# Mutating a nanobody against UPF0102 protein DRI52_02280

The target is UPF0102 protein DRI52_02280, from unclassified Chloroflexota.

Target sequence: MSRARKQLGQWGEDLAARYLQERGYVIRARNYRYSNVGEMDLVTERDGQLVFVEVRTRRGNAYGTPEESITSAKQARLAEVAQAYVQEHEWAGDWQIDVVAVELTPRGQLLRVTHLPNAIEGR

Starting nanobody, numbered sequentially rather than by an antibody scheme: QVQLQESGGGLVQAGGSLRLSCAASGNISSSYPRGWYRQAPGKEREFVAGIVDSSTSYADSVKGRFTISRDNAKNTVYLQMNSLKPEDTAVYYCAAIDLSLLLVYWGQGTQVTVSS

A model of the two together, with the target as the first chain:
């Protein structure tokens, strides 16, 4: 993974976090890792519901690398990470996994943030 | 070519109902997550309702009044809007999301105007 793509991903995560905070989400954790299974970009809470967030960032018309795609295998790993968090914190309430798509201009300016609630099945 | 086409918008009295439809072309898979968004003048586009497989999600402002549904055979998603209020006035856009390519497909939009 290039340095530029790692920096792009971090910028996108920062933008997504701010977007959600402005809309009443509380950030509980960032980059929560479960064993060697995977990592959840954001763990948030709103109105008594735990909301896990995978953030995907694009600049211009560029698509992500194969390892940055949200494949079926990646979705399964995200569900496992979310379930681990729920168990570790003994969360009895509702929870879901959302996707936040961050689109940037070729110059790196924010073009659009699209929040896709419940886009990945956790069960 | 238009990949998503909204229809069913128009002018309606407060308290009334409308049903929006969003037909997708064959290059947009029926398995993609689908959603409705809306944009009022001077505001940012906001989420209204979404459907992934059989799971549905709604913005707080429309819960209990709007219902999203899909007909996979027709590759079409619907938004049934009941008990409409003037604040529901907006251009409504449908979206389809290819999570594997990180692409959000947008329709052209359909105007909904709710008069008091």
């Amino acid at each position: 993974m290039s340095r530029a793509r790692k920096q792009l991903g971090q910028w996108g995560e920062d933008l997504a976090a701010r977007y959600l905070q402005e809309r009443g989400y509380v950030i509980r954790a960032r980059n929560y890792r479960y064993s060697n299974v995977g990592e959840m970009d954001l763990v948030t809470e709103r109105d008594g519901q735990l909301v896990f967030v995978e953030v995907r960032t694009r600049r211009g018309n560029a698509y992500g690398t194969p390892e940055e795609s949200i494949t079926s295998a990646k979705q399964a790993r995200l569900a496992e990470v979310a379930q681990a968090y729920v168990q570790e914190h003994e969360w009895a309430g509702d929870w879901q996994i959302d996707v936040v798509a961050v689109e940037l201009t070729p110059r790196g300016q924010l073009l659009r943030v699209t929040h896709l609630p419940n886009a990945i099945e956790g069960r | 070519q238009v990949q998503l086409q909204e229809s069913g918008g128009g002018l309606v009295q407060a308290g009334g109902s409308l049903r929006l439809s969003c037909a997708a072309s064959g290059n947009i898979s029926s398995s993609y997550p689908r959603g409705w968004y809306r944009q009022a003048p001077g505001k940012e586009r906001e989420f209204v309702a979404g459907i992934v497989d059989s799971s549905t999600s709604y913005a707080d402002s429309v819960k209990g009044r709007f219902t999203i549904s899909r007909d996979n055979a027709k590759n079409t998603v619907y938004l049934q809007m009941n008990s409409l209020k003037p604040e529901d006035t907006a251009v409504y856009y449908c979206a389809a999301i290819d999570l594997s390519l990180l692409l959000v497909y947008w329709g052209q939009g359909t105007q909904v105007t709710v008069s008091s």

All structures and binding effects here are computed, and none has been checked by experiment.

## Round 1

P33->L + L103->I replaces a proline in the nanobody's CDR1 and reshapes a hydrophobic side chain in CDR3. The model cannot place the starting design reliably, so neither old residue has trustworthy contacts. The pair is predicted to be tolerated, with no real gain, and the start remains the best design so far. The variant's placement is also uncertain.

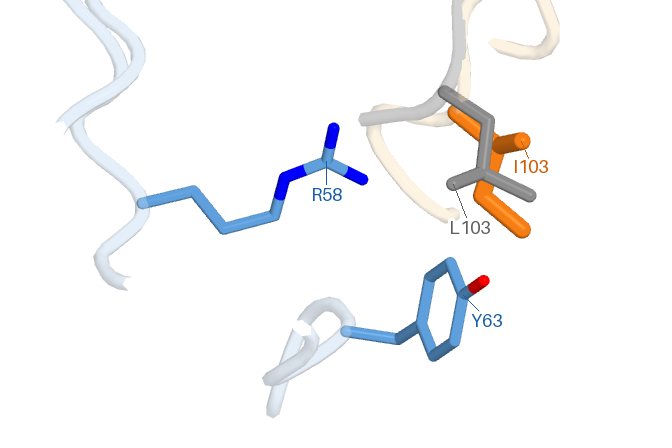
Binder L103->I with target R58 and Y63; close-ups show the old side chain in gray, the new one in orange and target residues in blue. Dashes in these pictures mark polar contacts in a single prediction; the text goes by what most predictions agree on, which may be fewer bonds.

## Round 2

V52->D + S100->R puts an acid in CDR2 and a base in CDR3, at positions with no established partners. Predicted binding is weaker, and both are dropped. Without a dependable pose, neither charge can be blamed.

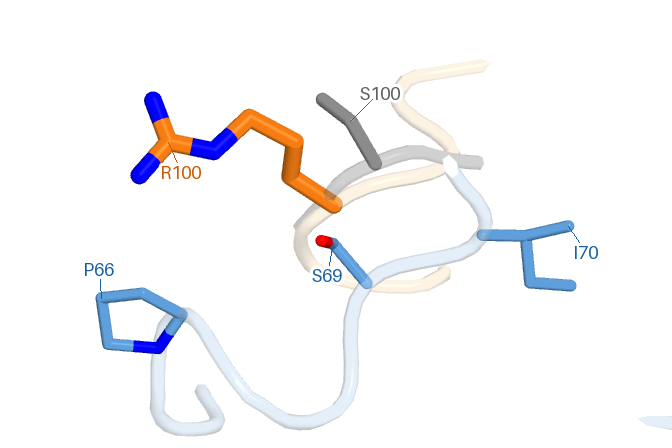
Binder S100->R with target P66, S69 and I70.

## Round 3

S55->A + S100->W + L103->F removes a CDR2 hydroxyl and adds two aromatic side chains to CDR3. The variant scores below the start and is set aside. The extra ring surface brings no well-defined interface.

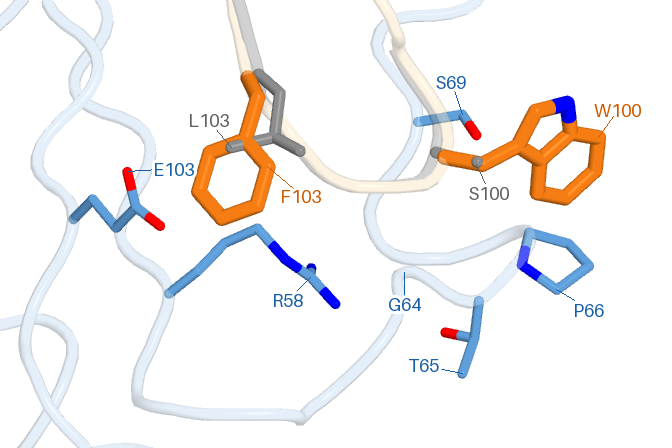
Binder S100->W + L103->F with target R58, G64, P66 and E103, the old binder overlaid on the new pose.

## Round 4

V52->I + I97->V lengthens a CDR2 side chain by one carbon and shortens one in CDR3 by the same amount. By the model, this design is less likely to bind, so the start stays. The pose is too doubtful to suggest why.

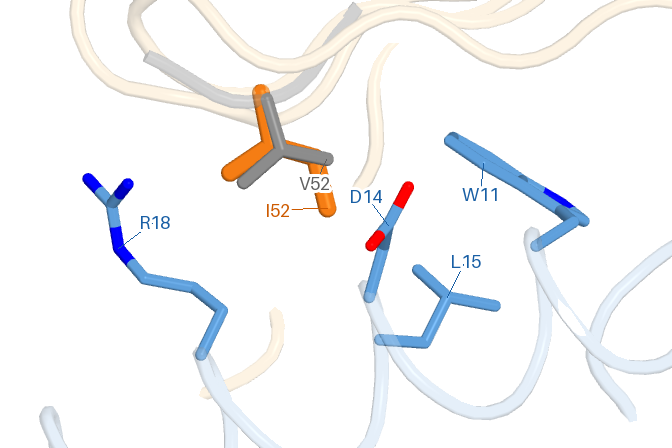
Binder V52->I with target W11, D14, L15 and R18, the old binder overlaid on the new pose.

## Round 5

D53->N + S57->A + L99->I takes a charge and a hydroxyl out of CDR2 and moves a side-chain branch in CDR3. The set is predicted to weaken binding and is discarded. No reliable contacts emerge to explain the loss.

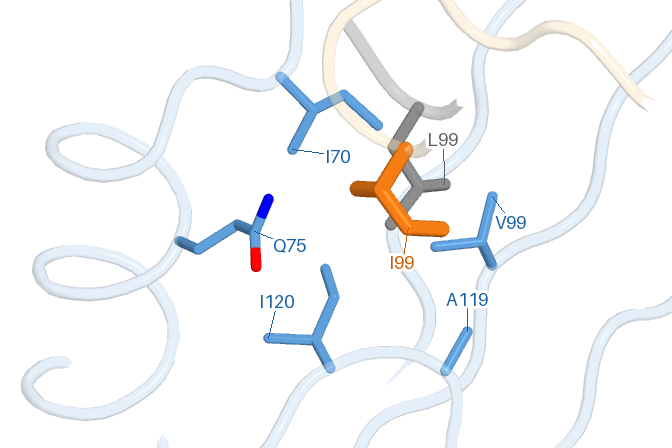
Binder L99->I with target I70, Q75, V99, A119 and I120.

## Round 6

S57->F + L99->I pairs the same CDR3 mutation with a phenyl ring in CDR2. This too scores below the start, which is retained. Binder I99 is common to this round and the last, but both also remove S57, so the cause is unresolved.

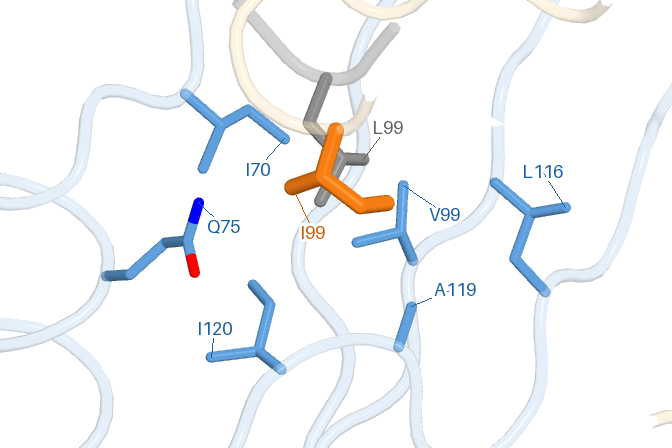
Binder L99->I with target I70, Q75, V99 and L116.

## Round 7

V52->L + L99->H enlarges the CDR2 valine and gives CDR3 a polar ring in place of leucine. The combination is predicted to be damaging and is not kept. Where the nanobody sits is still unclear.

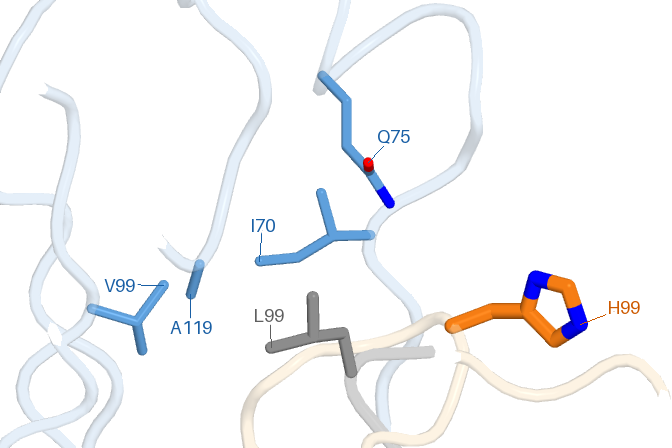
Binder L99->H with target I70, Q75, V99 and A119.

## Round 8

V52->L + L99->V exchanges the residues at those same positions, keeping both hydrophobic. Predicted binding is again weaker than for the start, and the swap is dropped. No credible pose is available to interpret it.

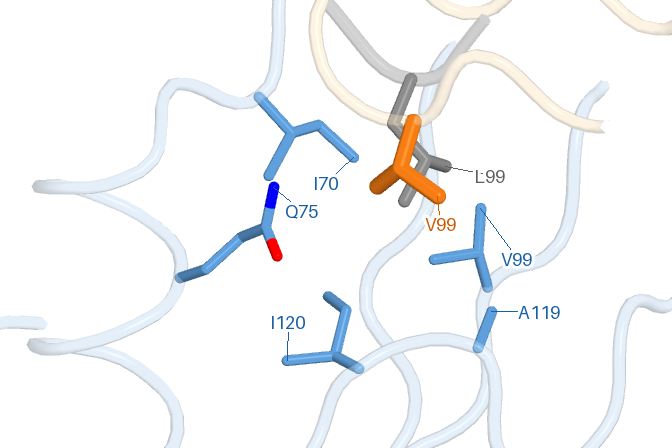
Binder L99->V with target I70, Q75, V99, A119 and I120.

## Round 9

L99->Y + S100->G sets an aromatic residue beside a flexible glycine in CDR3. The model finds the variant less likely to bind, leaving the start in place. A looser loop could cost more to order, but there is no firm structure to support that idea.

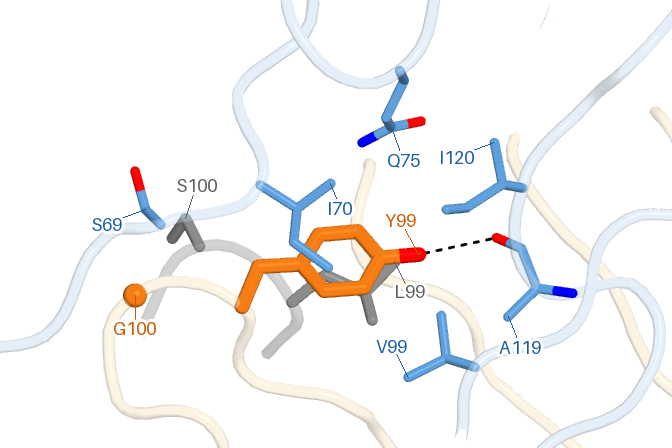
Binder L99->Y + S100->G with target S69, I70, Q75 and V99.

## Round 10

L101->R + L103->R turns two CDR3 leucines, whose partners are undetermined, into long cationic residues. The pair is predicted to weaken binding and is rejected. Lost hydrophobic surface may matter, although the placement remains uncertain.

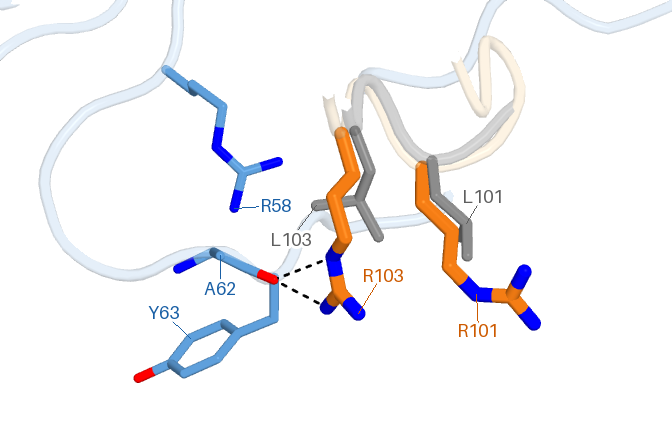
Binder L101->R + L103->R with target R58, A62 and Y63.

## Round 11

I97->W + L101->Y + L103->T replaces three aliphatic CDR3 residues, none with defined contacts, by two aromatics and a small polar side chain. Predicted binding is far stronger, and this becomes the best design so far.

There is now an interface to read. Binder W97 lies across the target's strand residues V99, A101, T114, H115 and L116, while binder Y101 and T103 only graze target Y63. A broad indole suits such a largely nonpolar patch, making W97 a plausible anchor, although its effect is not separated from those of the other two mutations.

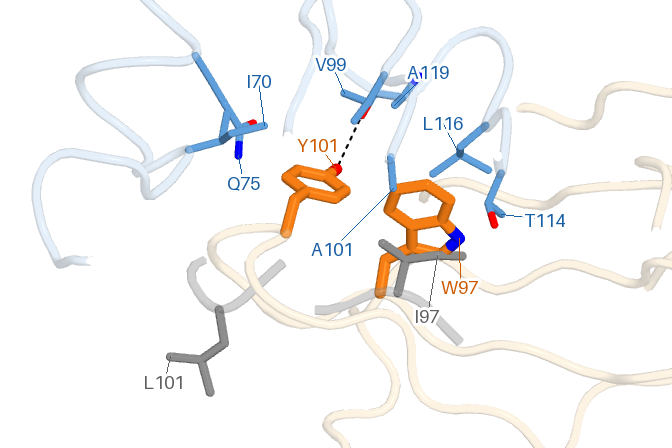
Binder I97->W + L101->Y with target I70, V99, A101, T114 and L116.

## Round 12

W97->I + L102->D removes the indole from that patch and puts an acid in place of a CDR3 leucine that rests against target E68 and S69. The variant scores below the round 11 design and is dropped.

The nanobody adopts a different pose, with I97 against target W11 and L15, and D102 brushing target Y19, R112 and V113. Losing the ring may release the strand patch, and an aspartate could be repelled by target E68. Either might account for the move.

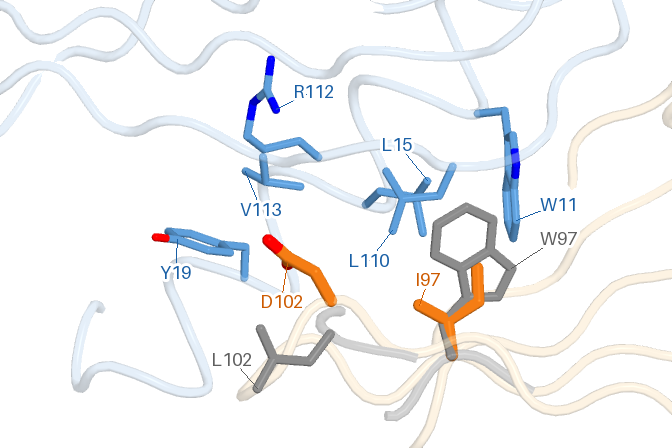
Binder W97->I + L102->D with target W11, L15, Y19, R112 and V113, the old binder overlaid on the new pose.

## Round 13

V52->P + S55->R alters CDR2, where the valine contacts target L116 and A119 and the serine just reaches target N118. The pair is predicted to be advantageous, and both mutations are carried forward.

Binder P52 keeps the contact with target A119. Binder R55 hydrogen-bonds to the backbone and side chain of target N118 and lies against both it and E121. Arginine's reach and hydrogen-bond donors probably suit this polar loop, while proline may stiffen CDR2. The gain comes despite binder D53 now sitting near the similarly charged target E121.

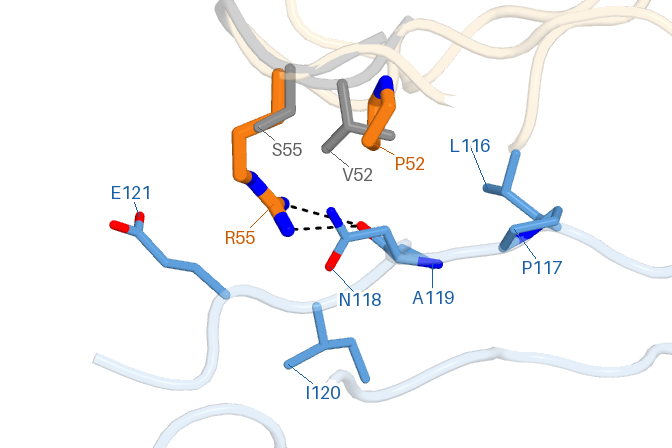
Binder V52->P + S55->R with target L116, N118, A119 and E121.

## Round 14

L99->H + V104->I returns to CDR3. The leucine shares a main-chain hydrogen bond with target I70, and the valine makes glancing contact with target A101. Together the mutations are predicted to strengthen binding, giving a new best design so far.

Binder H99 preserves the main-chain bond, and I104 settles against target T114. Hydrogen bonds also appear from binder R55 and S57 to the backbones of target A119 and P117, respectively, and between the binder's S100 backbone and target R56. Binder P33 loses contact with target L116. The benefit may therefore come from a small reseating of the interface. The same histidine was part of an unfavorable pair in round 7, which suggests that the accompanying residues matter.

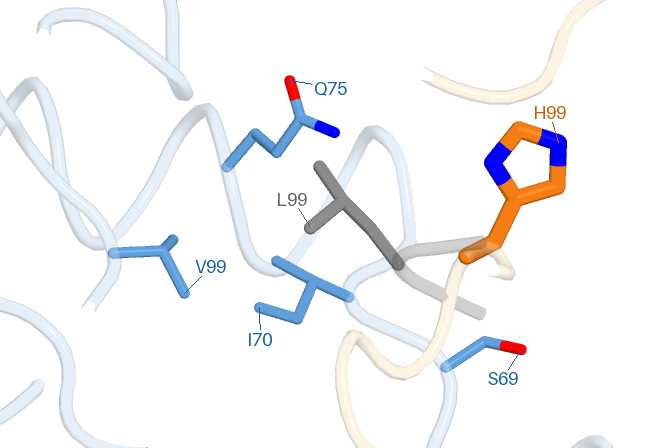
Binder L99->H with target S69, I70, Q75 and V99.

## Round 15

S100->K + I104->P changes the CDR3 serine that touches target E68 and bonds through its backbone to target R56, along with the isoleucine on target T114. By the model the result is less likely to bind, and neither mutation is kept.

Binder K100 forms a main-chain bond with target I70 instead, and P104 still meets target T114. Binder Y101 leaves target I70 and V99 for Y63, while binder S57 loses its bond to target P117. The long lysine or the proline's constrained backbone may reshape CDR3, drawing the tyrosine away from its hydrophobic partners.

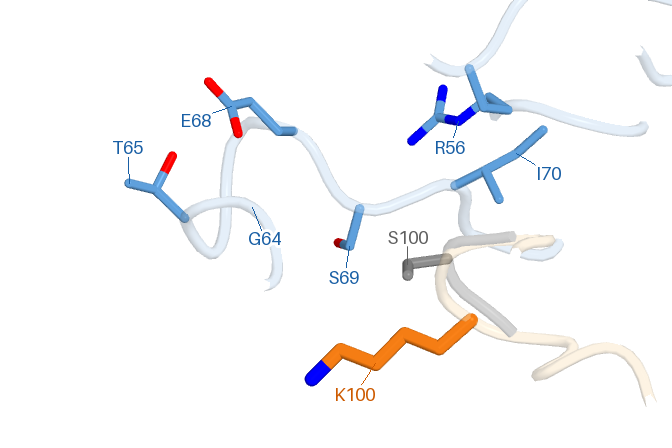
Binder S100->K with target R56, E68, S69 and I70.

## Round 16

W97->V + Y101->V shrinks two CDR3 aromatics. In the best design so far, the tryptophan covers target T114 and L116, and the tyrosine, only peripheral in round 11, nestles among target R56, I70, V99, L116 and A119. Predicted binding is weaker with the valines, so the rings stay.

Binder V97 reaches only target L116, and V101 is left with a main-chain bond to target G64. The bond from binder S57 to target P117 also disappears. Valine seems too small to cover these surfaces, though the loss cannot be divided between the two positions.

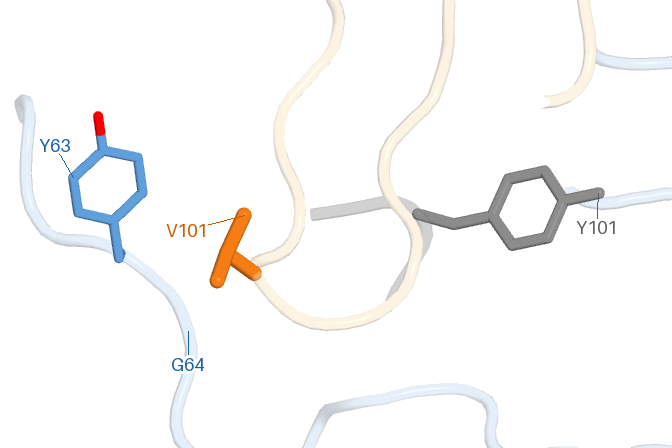
Binder Y101->V with target Y63 and G64, the old binder overlaid on the new pose.

## Round 17

R55->H + T103->I + I104->E spans CDR2 and CDR3. The arginine bonds to target N118 and A119 and touches E121, the threonine skims target R58, Y63 and G64, and the isoleucine rests on target T114. The set is predicted to be tolerated, with essentially no change, and the round 14 design is retained.

Binder H55 keeps the bond to the target's N118 backbone and the E121 contact, but gives up arginine's other hydrogen bonds. Binder I103 leans on target R58. Binder E104 gains a salt bridge to target R112 and a hydrogen bond to T114, at the price of approaching the target's acidic E103. These gains and losses may roughly cancel.

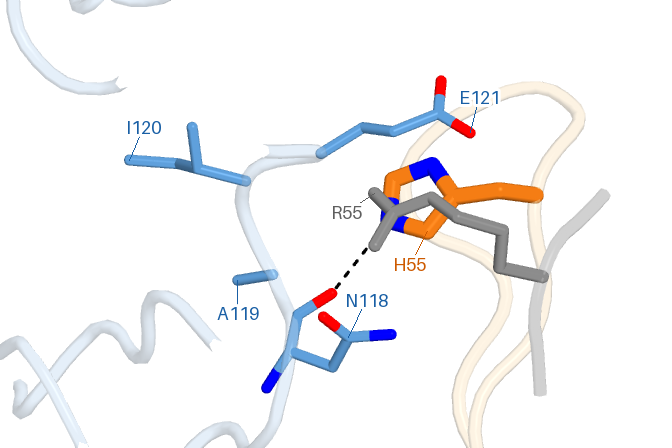
Binder R55->H with target N118, A119, I120 and E121.

## Round 18

R55->S + Y101->L restores the original residues where the arginine grips the target's N118 loop and the tyrosine sits among target R56, I70, V99, L116 and A119. The double reversion scores below the best design so far and is discarded.

Binder S55 still bonds to target N118 but no longer to the loop's backbone, and L101 contacts just target I70 and I120. The main-chain bond with target I70 passes from binder H99 to S100, and the bonds to target R56 and P117 are lost. Shorter reach in CDR2 and less coverage in CDR3 could both contribute.

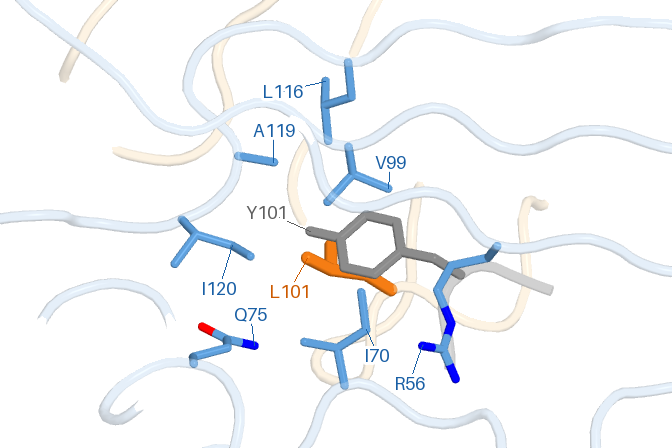
Binder Y101->L with target R56, I70, V99, L116, A119 and I120.

## Round 19

P52->T + S57->I puts beta-branched residues into CDR2, where the proline lies against target A119 and the serine bonds to the backbone of target P117. The pair is predicted to be severely damaging and is not carried forward.

Binder T52 scarcely reaches target A119. Binder I57 contacts target P117 and N118, but has no hydroxyl to make the hydrogen bond. Losing that bond along with proline's rigidity may unsettle CDR2. The contacts do not fully explain so large a drop, since binder F47 gains contact with target L116, and binder D53 and D60 no longer sit near target acids.

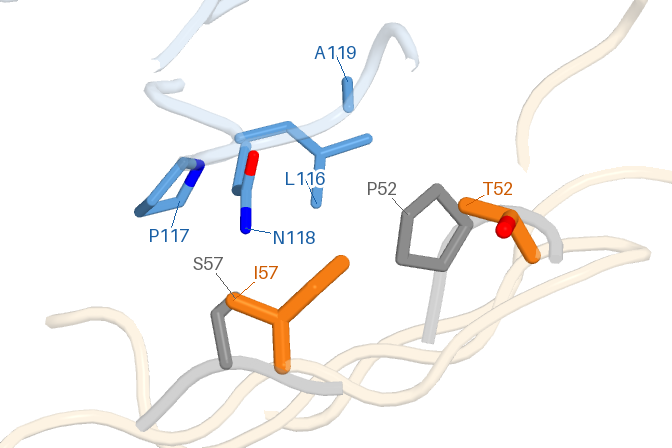
Binder S57->I + P52->T with target L116, P117, N118 and A119.

## What the target wants from a binder

The best design overall comes from round 14 and carries V52->P + S55->R + I97->W + L99->H + L101->Y + L103->T + V104->I. Its predicted binding is far stronger than that of the start, and its interface is modeled with confidence.

Final sequence: QVQLQESGGGLVQAGGSLRLSCAASGNISSSYPRGWYRQAPGKEREFVAGIPDSRTSYADSVKGRFTISRDNAKNTVYLQMNSLKPEDTAVYYCAAWDHSYLTIYWGQGTQVTVSS

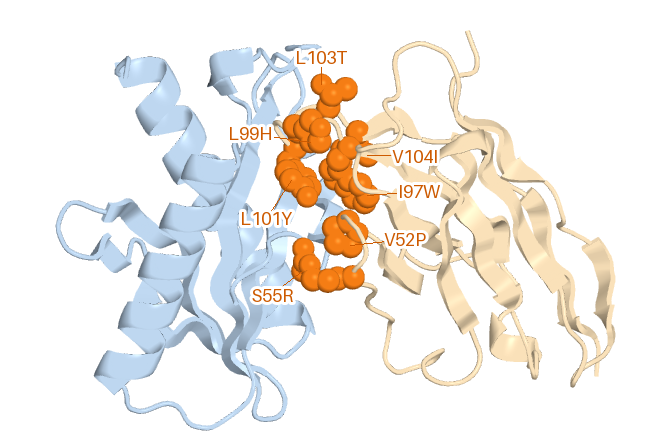
The whole final complex, with the target in pale blue, the binder in pale orange and side chains that differ from the start as orange spheres.

The predictions favor large aromatics at binder positions 97 and 101: tryptophan over target T114 and L116, and tyrosine among target R56, I70, V99, L116 and A119. Variants with aliphatic replacements there score lower, though each also carries another mutation. Around these rings, CDR3 uses its backbone at 99 and 100 to bond to target I70 and R56. A leucine at 102 fits against target R56, T57, G64 and E68 and bonds through its backbone to R58. Binder positions 103 and 104 appear more permissive, accepting isoleucine and glutamate in the combination tested.

In CDR2, the model prefers proline at 52 against target A119, serine at 57 to bond to the target's P117 backbone, and a donor at 55 long enough to reach the backbone of target N118. Arginine fills that role, and histidine may too.

The framework also contributes, although it is never mutated here. Binder Y37 and W106 meet target T114, Y37 bonds to the backbone of target H115, F47 lies on target P117, and E44 forms a salt bridge with target R23. Binder R45, D53 and D60 remain near like charges on target R112, E121 and D47, and no round isolates their cost.

The predictions argue against combinations that shrink the CDR3 aromatics, put an acid at 102, pair lysine at 100 with proline at 104, or replace the binder's P52 and S57 with beta-branched residues. What they favor is aromatic coverage of the target's hydrophobic strand surface, flanked by hydrogen bonds to the backbone of its neighboring loops.